# Reading the interface of a minibinder against a Corynebacterium HTH HARE-type domain

The starting design was a 78-residue minibinder that laid two helices across a mostly helical face of an HTH HARE-type domain-containing protein from Corynebacterium. All structures and mutation effects described here were inferred from computational predictions, and none was measured.

Target sequence: MGWREAILTILREAGEPMAYKDIAAQIVSRGLVDAPDINPEIATHAAITGLKVDGVVAAAPRGQYQLAE

Starting binder: SVAGMTPDQLEDLRLEALEKVAIRLLKEHPGVSDRDGAKVEIVAASRHKGITTEAEAKRHMRAALPEVLREEAAAANQ

A model of the two together, with the target as the first chain:
Amino acid sequence: MGWREAILTILREAGEPMAYKDIAAQIVSRGLVDAPDINPEIATHAAITGLKVDGVVAAAPRGQYQLAE
Amino acid sequence: SVAGMTPDQLEDLRLEALEKVAIRLLKEHPGVSDRDGAKVEIVAASRHKGITTEAEAKRHMRAALPEVLREEAAAANQ
Repeated sequence: MGWREAILTILREAGEPMAYKDIAAQIVSRGLVDAPDINPEIATHAAITGLKVDGVVAAAPRGQYQLAE
Repeated sequence: SVAGMTPDQLEDLRLEALEKVAIRLLKEHPGVSDRDGAKVEIVAASRHKGITTEAEAKRHMRAALPEVLREEAAAANQ
């Protein structure tokens, strides 16, 4: 699946805020995205930017992210 | 200050600066998709590992934006 869908899946399953680095680690460990030359932490953070603009993801304390709803 | 920050703290600072600028860029350029905005953020982050301020992030993202838009326009018009 893509980065956006992978991030939403992980946040939905967690049900609590997560740091972008922990989200990226789960994407890598679970093989959710095939993106061979992209640093997963950078790609996760960049995709979260778009999700924040869309109002789907919100920031949380200590640099974490959560579903806006 | 940036002196005494760990590599992880510096990475977080850099990506936070890029995020703030990316949000502003998407608002200023309504024709730029979230996907294109993400590409600009990735390009700037990948090229410039020493970013610590929003001014630096803005400069590098503004430099990357035309390249990303030209690539998307070329793909759409071929």

On binder helix 1, Asp8 and Asp12 formed salt bridges with target Lys21, Leu15 rested against target Tyr20 and His45, Glu19 paired with target Lys52, and Ile23 and Leu26 leaned on target Val53. Binder helix 2 ran from Asp34, beside target Gly50 and Asp54, through Ala38, Glu41, Ile42 and Ala45, which together covered target Ala46 and Ile42. This design was the first reference, and any mutant that beat the reference replaced it.

## 1. D12F

For binding to the target, D12F was predicted to be harmful. Binder Asp12 had hydrogen-bonded to target Tyr20 and paired with target Lys21. A phenyl ring can do neither, which probably explains the loss, although the mutant could not be placed reliably on the target.

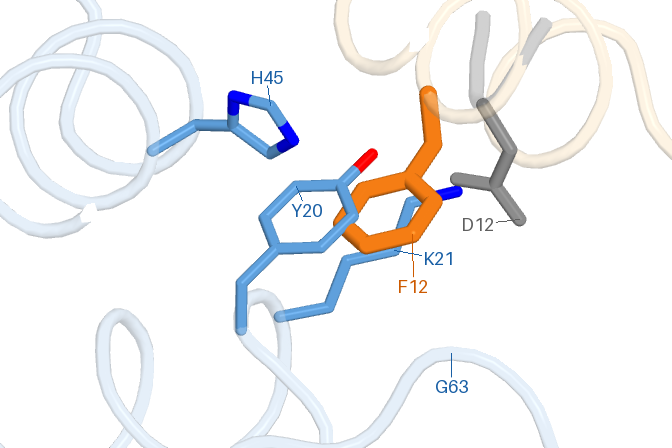
D12F overlaid on the reference pose, with the old side chain in gray, the new one in orange, and target Tyr20, Lys21, His45 and Gly63 in blue. In every panel, a dashed line is a polar contact in that particular model; the text goes by what most predictions agree on, which may be fewer bonds.

## 2. D34T

The D34T mutant was predicted to bind far more tightly than the reference. Binder Asp34, on helix 2, had touched target Gly50 while holding its negative charge near target Asp54. Threonine kept the Gly50 contact, added packing against target Val53 and Asp54, and hydrogen-bonded to target Arg4 and Asp54. It seemed to turn a repulsive neighbor into a partner, and the mutation was carried forward.

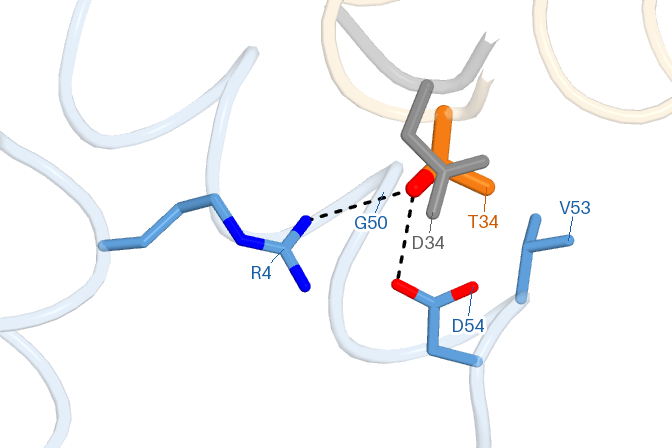
D34T beside target Arg4, Gly50, Val53 and Asp54.

## 3. T34I+S46A

Think of T34I+S46A as a large downgrade to predicted binding. Isoleucine is branched like threonine but lacks the hydroxyl suited to target Arg4 and Asp54. Binder Ser46 had only grazed target Ile42, so position 34 was the likelier culprit, but two simultaneous mutations and an uncertain pose left that unproven.

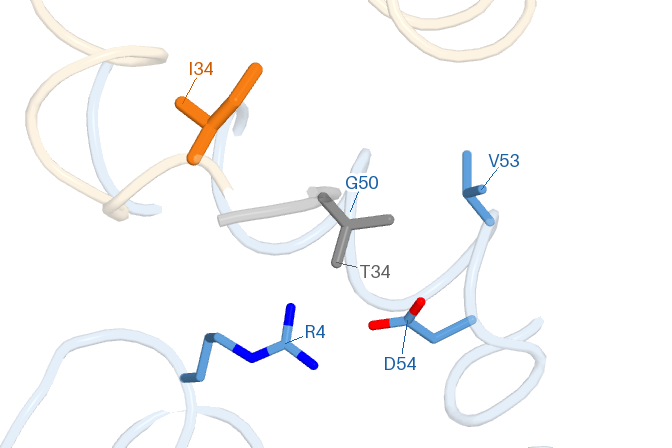
T34I overlaid on the reference pose, near target Arg4, Gly50, Val53 and Asp54.

## 4. L15Y+A38I

The binder received L15Y+A38I, and the computed outcome was a steep decline in binding. Binder Leu15 had nestled against target Tyr20 and His45, and binder Ala38 against target Ala46. Added bulk on both helices may have held them off the surface, though no dependable complex emerged to show whether either mutation did so.

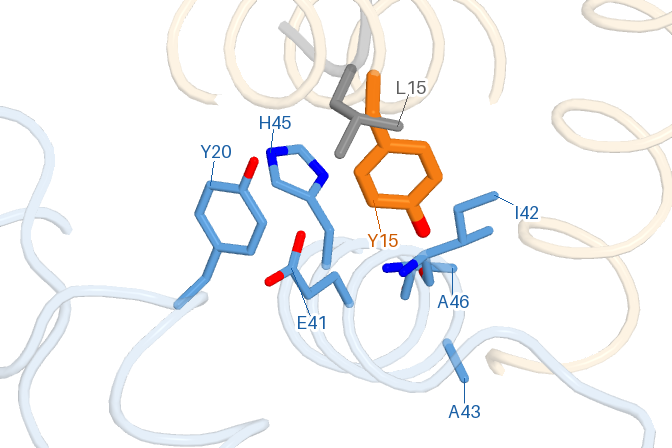
L15Y superimposed on the reference pose, with target residues including Tyr20, Ile42 and His45.

## 5. D12Q+S46M

When D12Q+S46M was applied, predicted binding went down sharply. Glutamine at binder position 12 could still hydrogen-bond, but had no charge to pair with target Lys21. Methionine put a longer, nonpolar chain where binder Ser46 had brushed target Ile42. The docking was uncertain, and the two effects could not be separated.

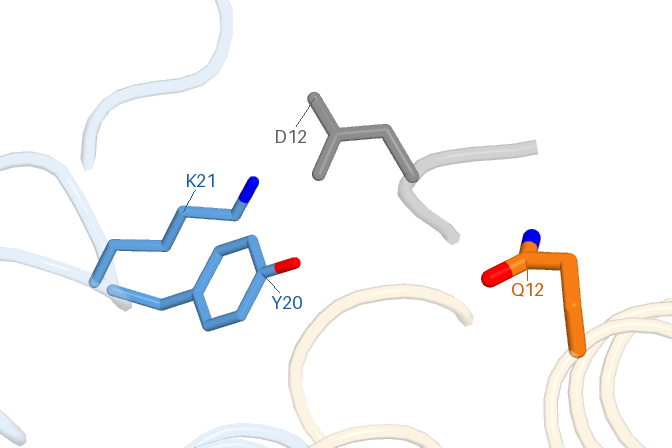
D12Q laid onto the reference pose beside target Tyr20 and Lys21.

## 6. A38S

For modelled binding, A38S was very harmful. The methyl of binder Ala38 had sat on target Ala46, and the mutant found no convincing placement. One possible reason is that serine's short side chain would bury a hydroxyl at this nonpolar contact without reaching a partner.

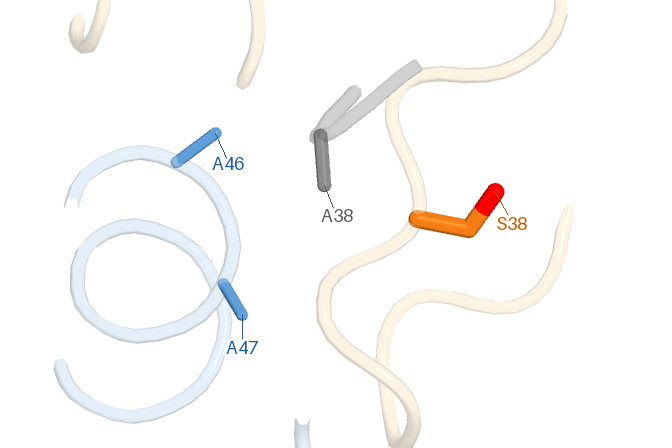
A38S overlaid on the reference pose, facing target Ala46 and Ala47.

## 7. A22K+I23T

The A22K+I23T mutant was expected to bind far less tightly than the reference. On binder helix 1, Ala22 had skimmed target Thr49 and Ile23 had packed against target Val53. Adding a long charged chain while shrinking a hydrophobic one plausibly spoiled this patch, but the pose was too uncertain to tell, and neither mutation was tested alone.

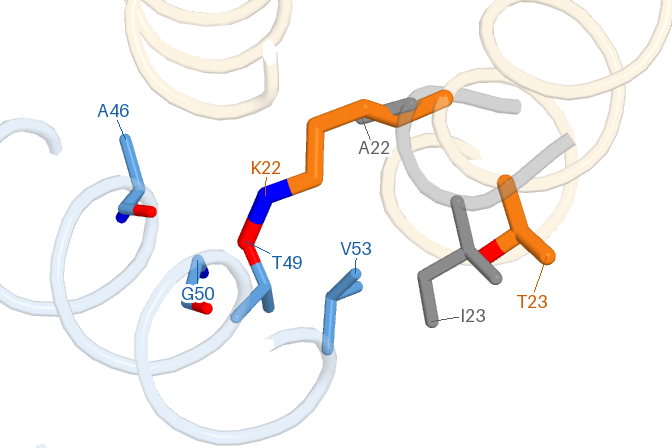
A22K+I23T with target Ala46, Thr49, Gly50 and Val53.

## 8. E11I

E11I amounted to a major downgrade in predicted binding. Binder Glu11, on helix 1, had made only glancing contact with target Tyr20 and Ile42, and isoleucine only just reached target Glu41. Such marginal contacts did not explain so large a loss.

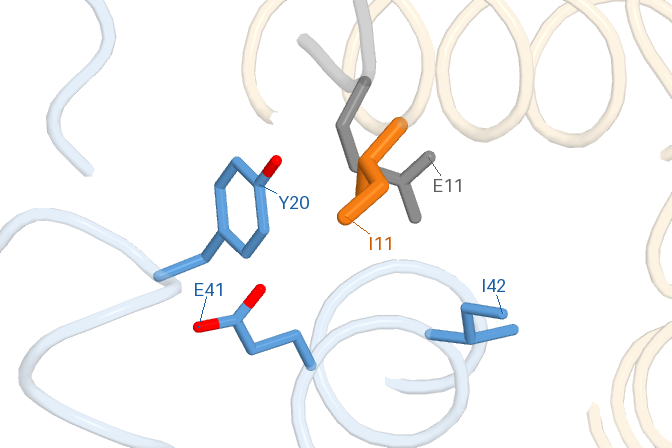
E11I near target Tyr20, Glu41 and Ile42.

## 9. R35E

With R35E, the computed outcome for binding was a decline. Binder Arg35, on helix 2, had lain against target Arg4 despite their shared positive charge. Glutamate offered a complementary charge but made no lasting target contact. Arginines can stack on one another, and that packing may have been worth more than the repulsion cost.

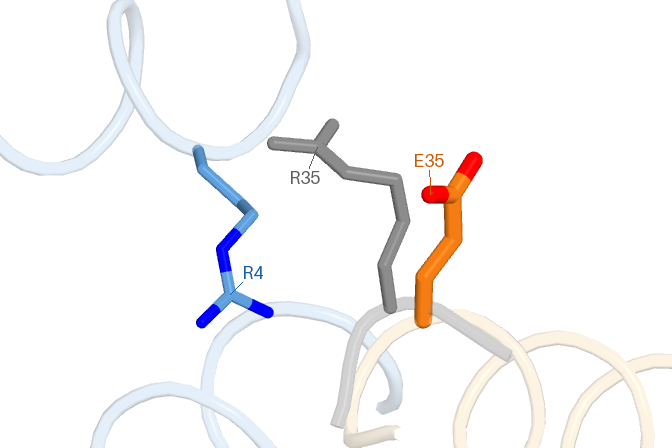
R35E next to target Arg4.

## 10. A38Q

When A38Q was applied, predicted binding stayed about flat. Glutamine kept alanine's contact with target Ala46, added target Ala47 and hydrogen-bonded to target Arg4. Meanwhile, binder Glu11 came close to the like-charged target Glu41, which may have offset those gains. The site evidently had room for a flexible side chain whose polar tip could reach a partner, but the reference kept its alanine.

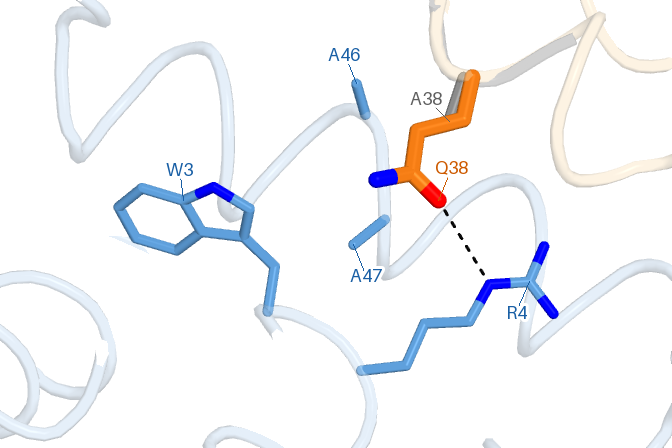
A38Q among target Trp3, Arg4, Ala46 and Ala47.

## 11. T34L+I42M

T34L+I42M was predicted to be very harmful to binding. Binder Leu34 still touched target Val53 and Asp54, but lost threonine's hydrogen bonds and its contact with target Gly50. Binder Ile42 had spanned target Ile42, Ala43 and Ala46, whereas methionine met only Ala43. Either loss along helix 2 could have mattered.

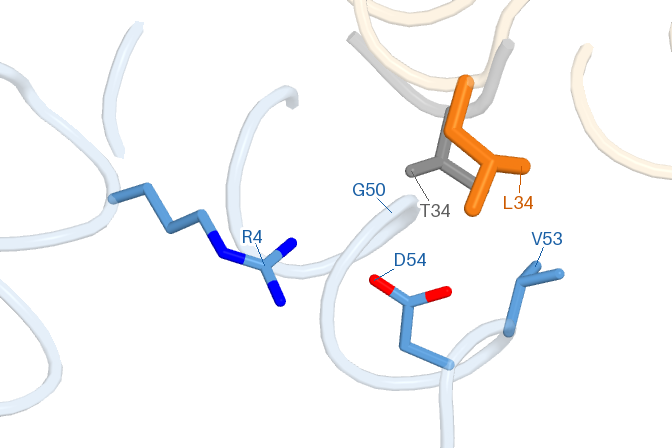
T34L with target Arg4, Gly50, Val53 and Asp54.

## 12. I42V

The I42V mutant was computed to bind much less tightly than the reference. One carbon smaller, binder Val42 kept contact with target Ile42 and picked up target Ile38, but let go of target Ala43 and Ala46. Isoleucine's reach and shape appeared to matter for covering those two small residues.

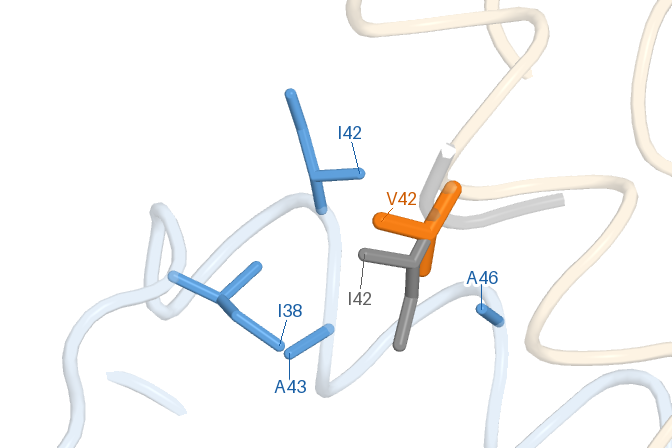
Binder mutation I42V against target Ile38, Ile42, Ala43 and Ala46.

## 13. V43R

Think of V43R as an upgrade to predicted binding. Neither valine nor arginine at this helix 2 position touched the target consistently, and binder Glu41 even lost its hydrogen bond to target His45. The contacts did not account for the gain. V43R joined D34T in the reference.

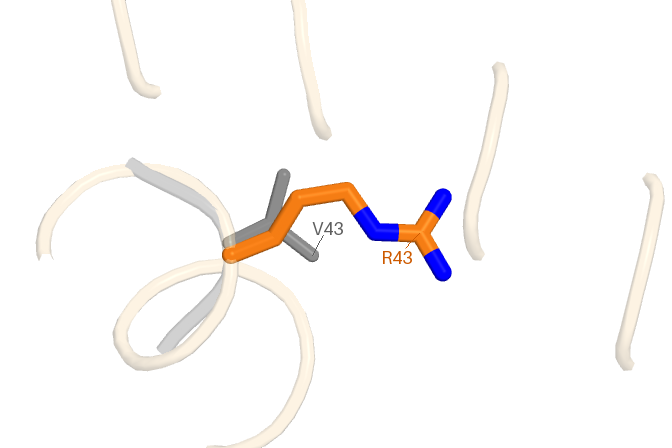
V43R on the binder, with no target residue near enough to draw.

## 14. L15I

The binder was given L15I, and the modelled outcome was a decline in binding. Both isomers lay against target Tyr20 and His45. Elsewhere, however, binder Glu19 and Glu41 lost their packing and hydrogen bond, respectively, with target Thr49, and the two chains' Ile42 residues parted. Binder Glu11 also approached target Glu41. Branching nearer the backbone may have shifted how the binder sat.

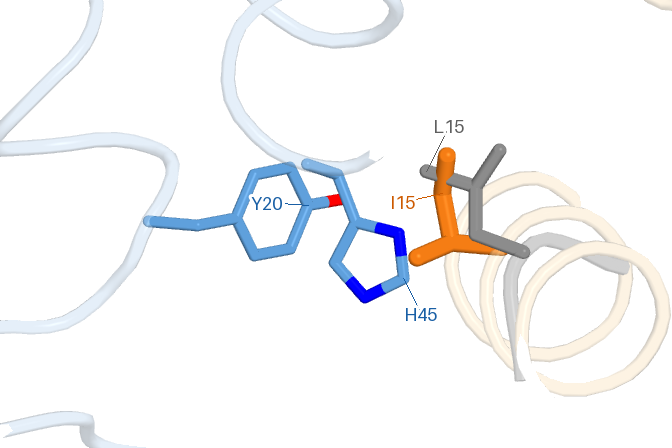
L15I beside target Tyr20 and His45.

## 15. I23L

When I23L was applied, predicted binding went down. In this reference binder Ile23 rested on target Thr49, as did its replacement. Binder Leu15 gained contact with target Ile42, but binder Ile42 lost it, binder Leu26 left target Val53, and binder Glu41 lost its hydrogen bond to target Thr49. Binder Glu11 again neared target Glu41. A change of shape alone seemed enough to disturb both helices.

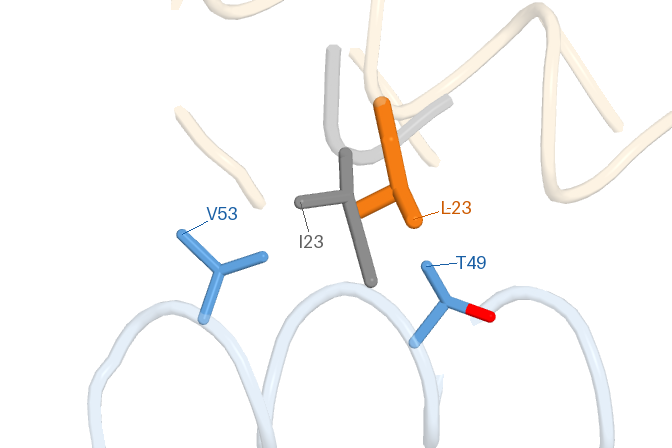
I23L near target Thr49 and Val53.

## 16. E11Q+S46Q

For predicted binding, E11Q+S46Q was beneficial. Binder Glu11 had scarcely reached target Tyr20, while Gln11 hydrogen-bonded to target Tyr20 and Glu41. Binder Ser46 had grazed target Ile42, while Gln46 packed against it and hydrogen-bonded to the backbone of target Asp37 and Asn39, in a loop. Binder Leu15 also gained contact with target Ile42.

An amide can donate hydrogen bonds where a carboxylate cannot, and glutamine reaches farther than serine, so either mutation could have helped. Both were carried forward.

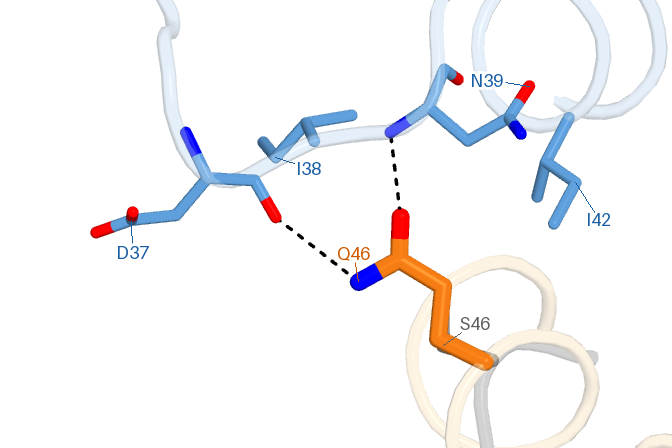
S46Q alongside target Asp37, Ile38, Asn39 and Ile42.

## 17. T34D

The T34D mutant, which restored the starting residue, was predicted to bind less tightly than the reference. Aspartate formed a salt bridge with target Arg4, but replaced threonine's hydrogen bond to target Asp54 with a like-charge pairing. Binder positions 26 and 34 both lost target Val53, and binder Arg35 left target Arg4. New contacts with target Tyr65 and Ile38, from binder Glu19 and Ile42, apparently did not compensate.

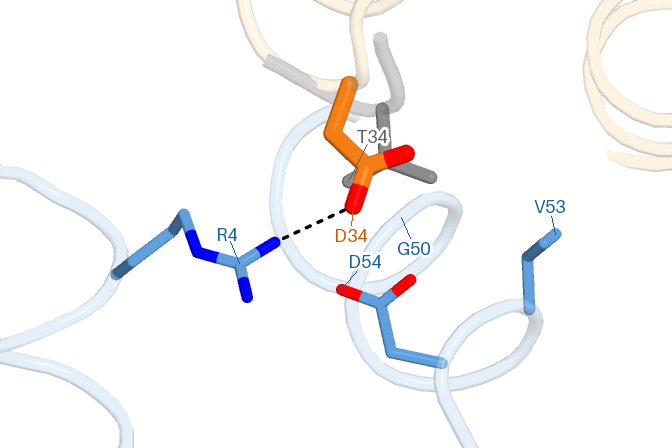
T34D facing target Arg4, Gly50, Val53 and Asp54.

## The best design and what this target wants

The highest-ranked design was mutant 16, carrying E11Q+D34T+V43R+S46Q. It was predicted to bind far better than the start, with a confidently modelled interface.

Final binder: SVAGMTPDQLQDLRLEALEKVAIRLLKEHPGVSTRDGAKVEIRAAQRHKGITTEAEAKRHMRAALPEVLREEAAAANQ

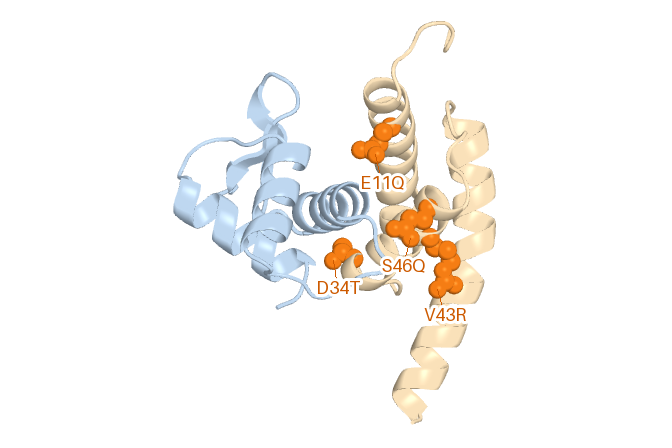
The final complex, with the target in pale blue, the binder in pale orange and side chains that differ from the start as orange spheres.

On binder helix 2, the predictions favored threonine at 34, a small, neutral hydrogen-bonding partner for target Arg4 and Asp54, and isoleucine at 42 to cover target Ile42, Ala43 and Ala46. Binder position 38 accepted alanine or glutamine. Arginine was preferred at binder position 35, where it ended up paired with target Glu5, and at 43, for reasons that stayed unclear.

On binder helix 1, they favored Asp12 facing target Tyr20 and Lys21, along with Leu15 and Ile23 in preference to their isomers. The salt bridges from binder Asp8 and Glu19 to target Lys21 and Lys52 were retained but never tested. Glutamines at binder positions 11 and 46, judged as a pair, extended the hydrogen bonding.

The predictions argued against giving the binder an acid at 34 or 35, isoleucine at 11, phenylalanine at 12, serine at 38 or valine at 42. Larger hydrophobic residues at 34 also fared badly, though they appeared only in double mutants. Across the hydrophobic contacts, the models favored an exact fit, and even conservative swaps cost predicted binding.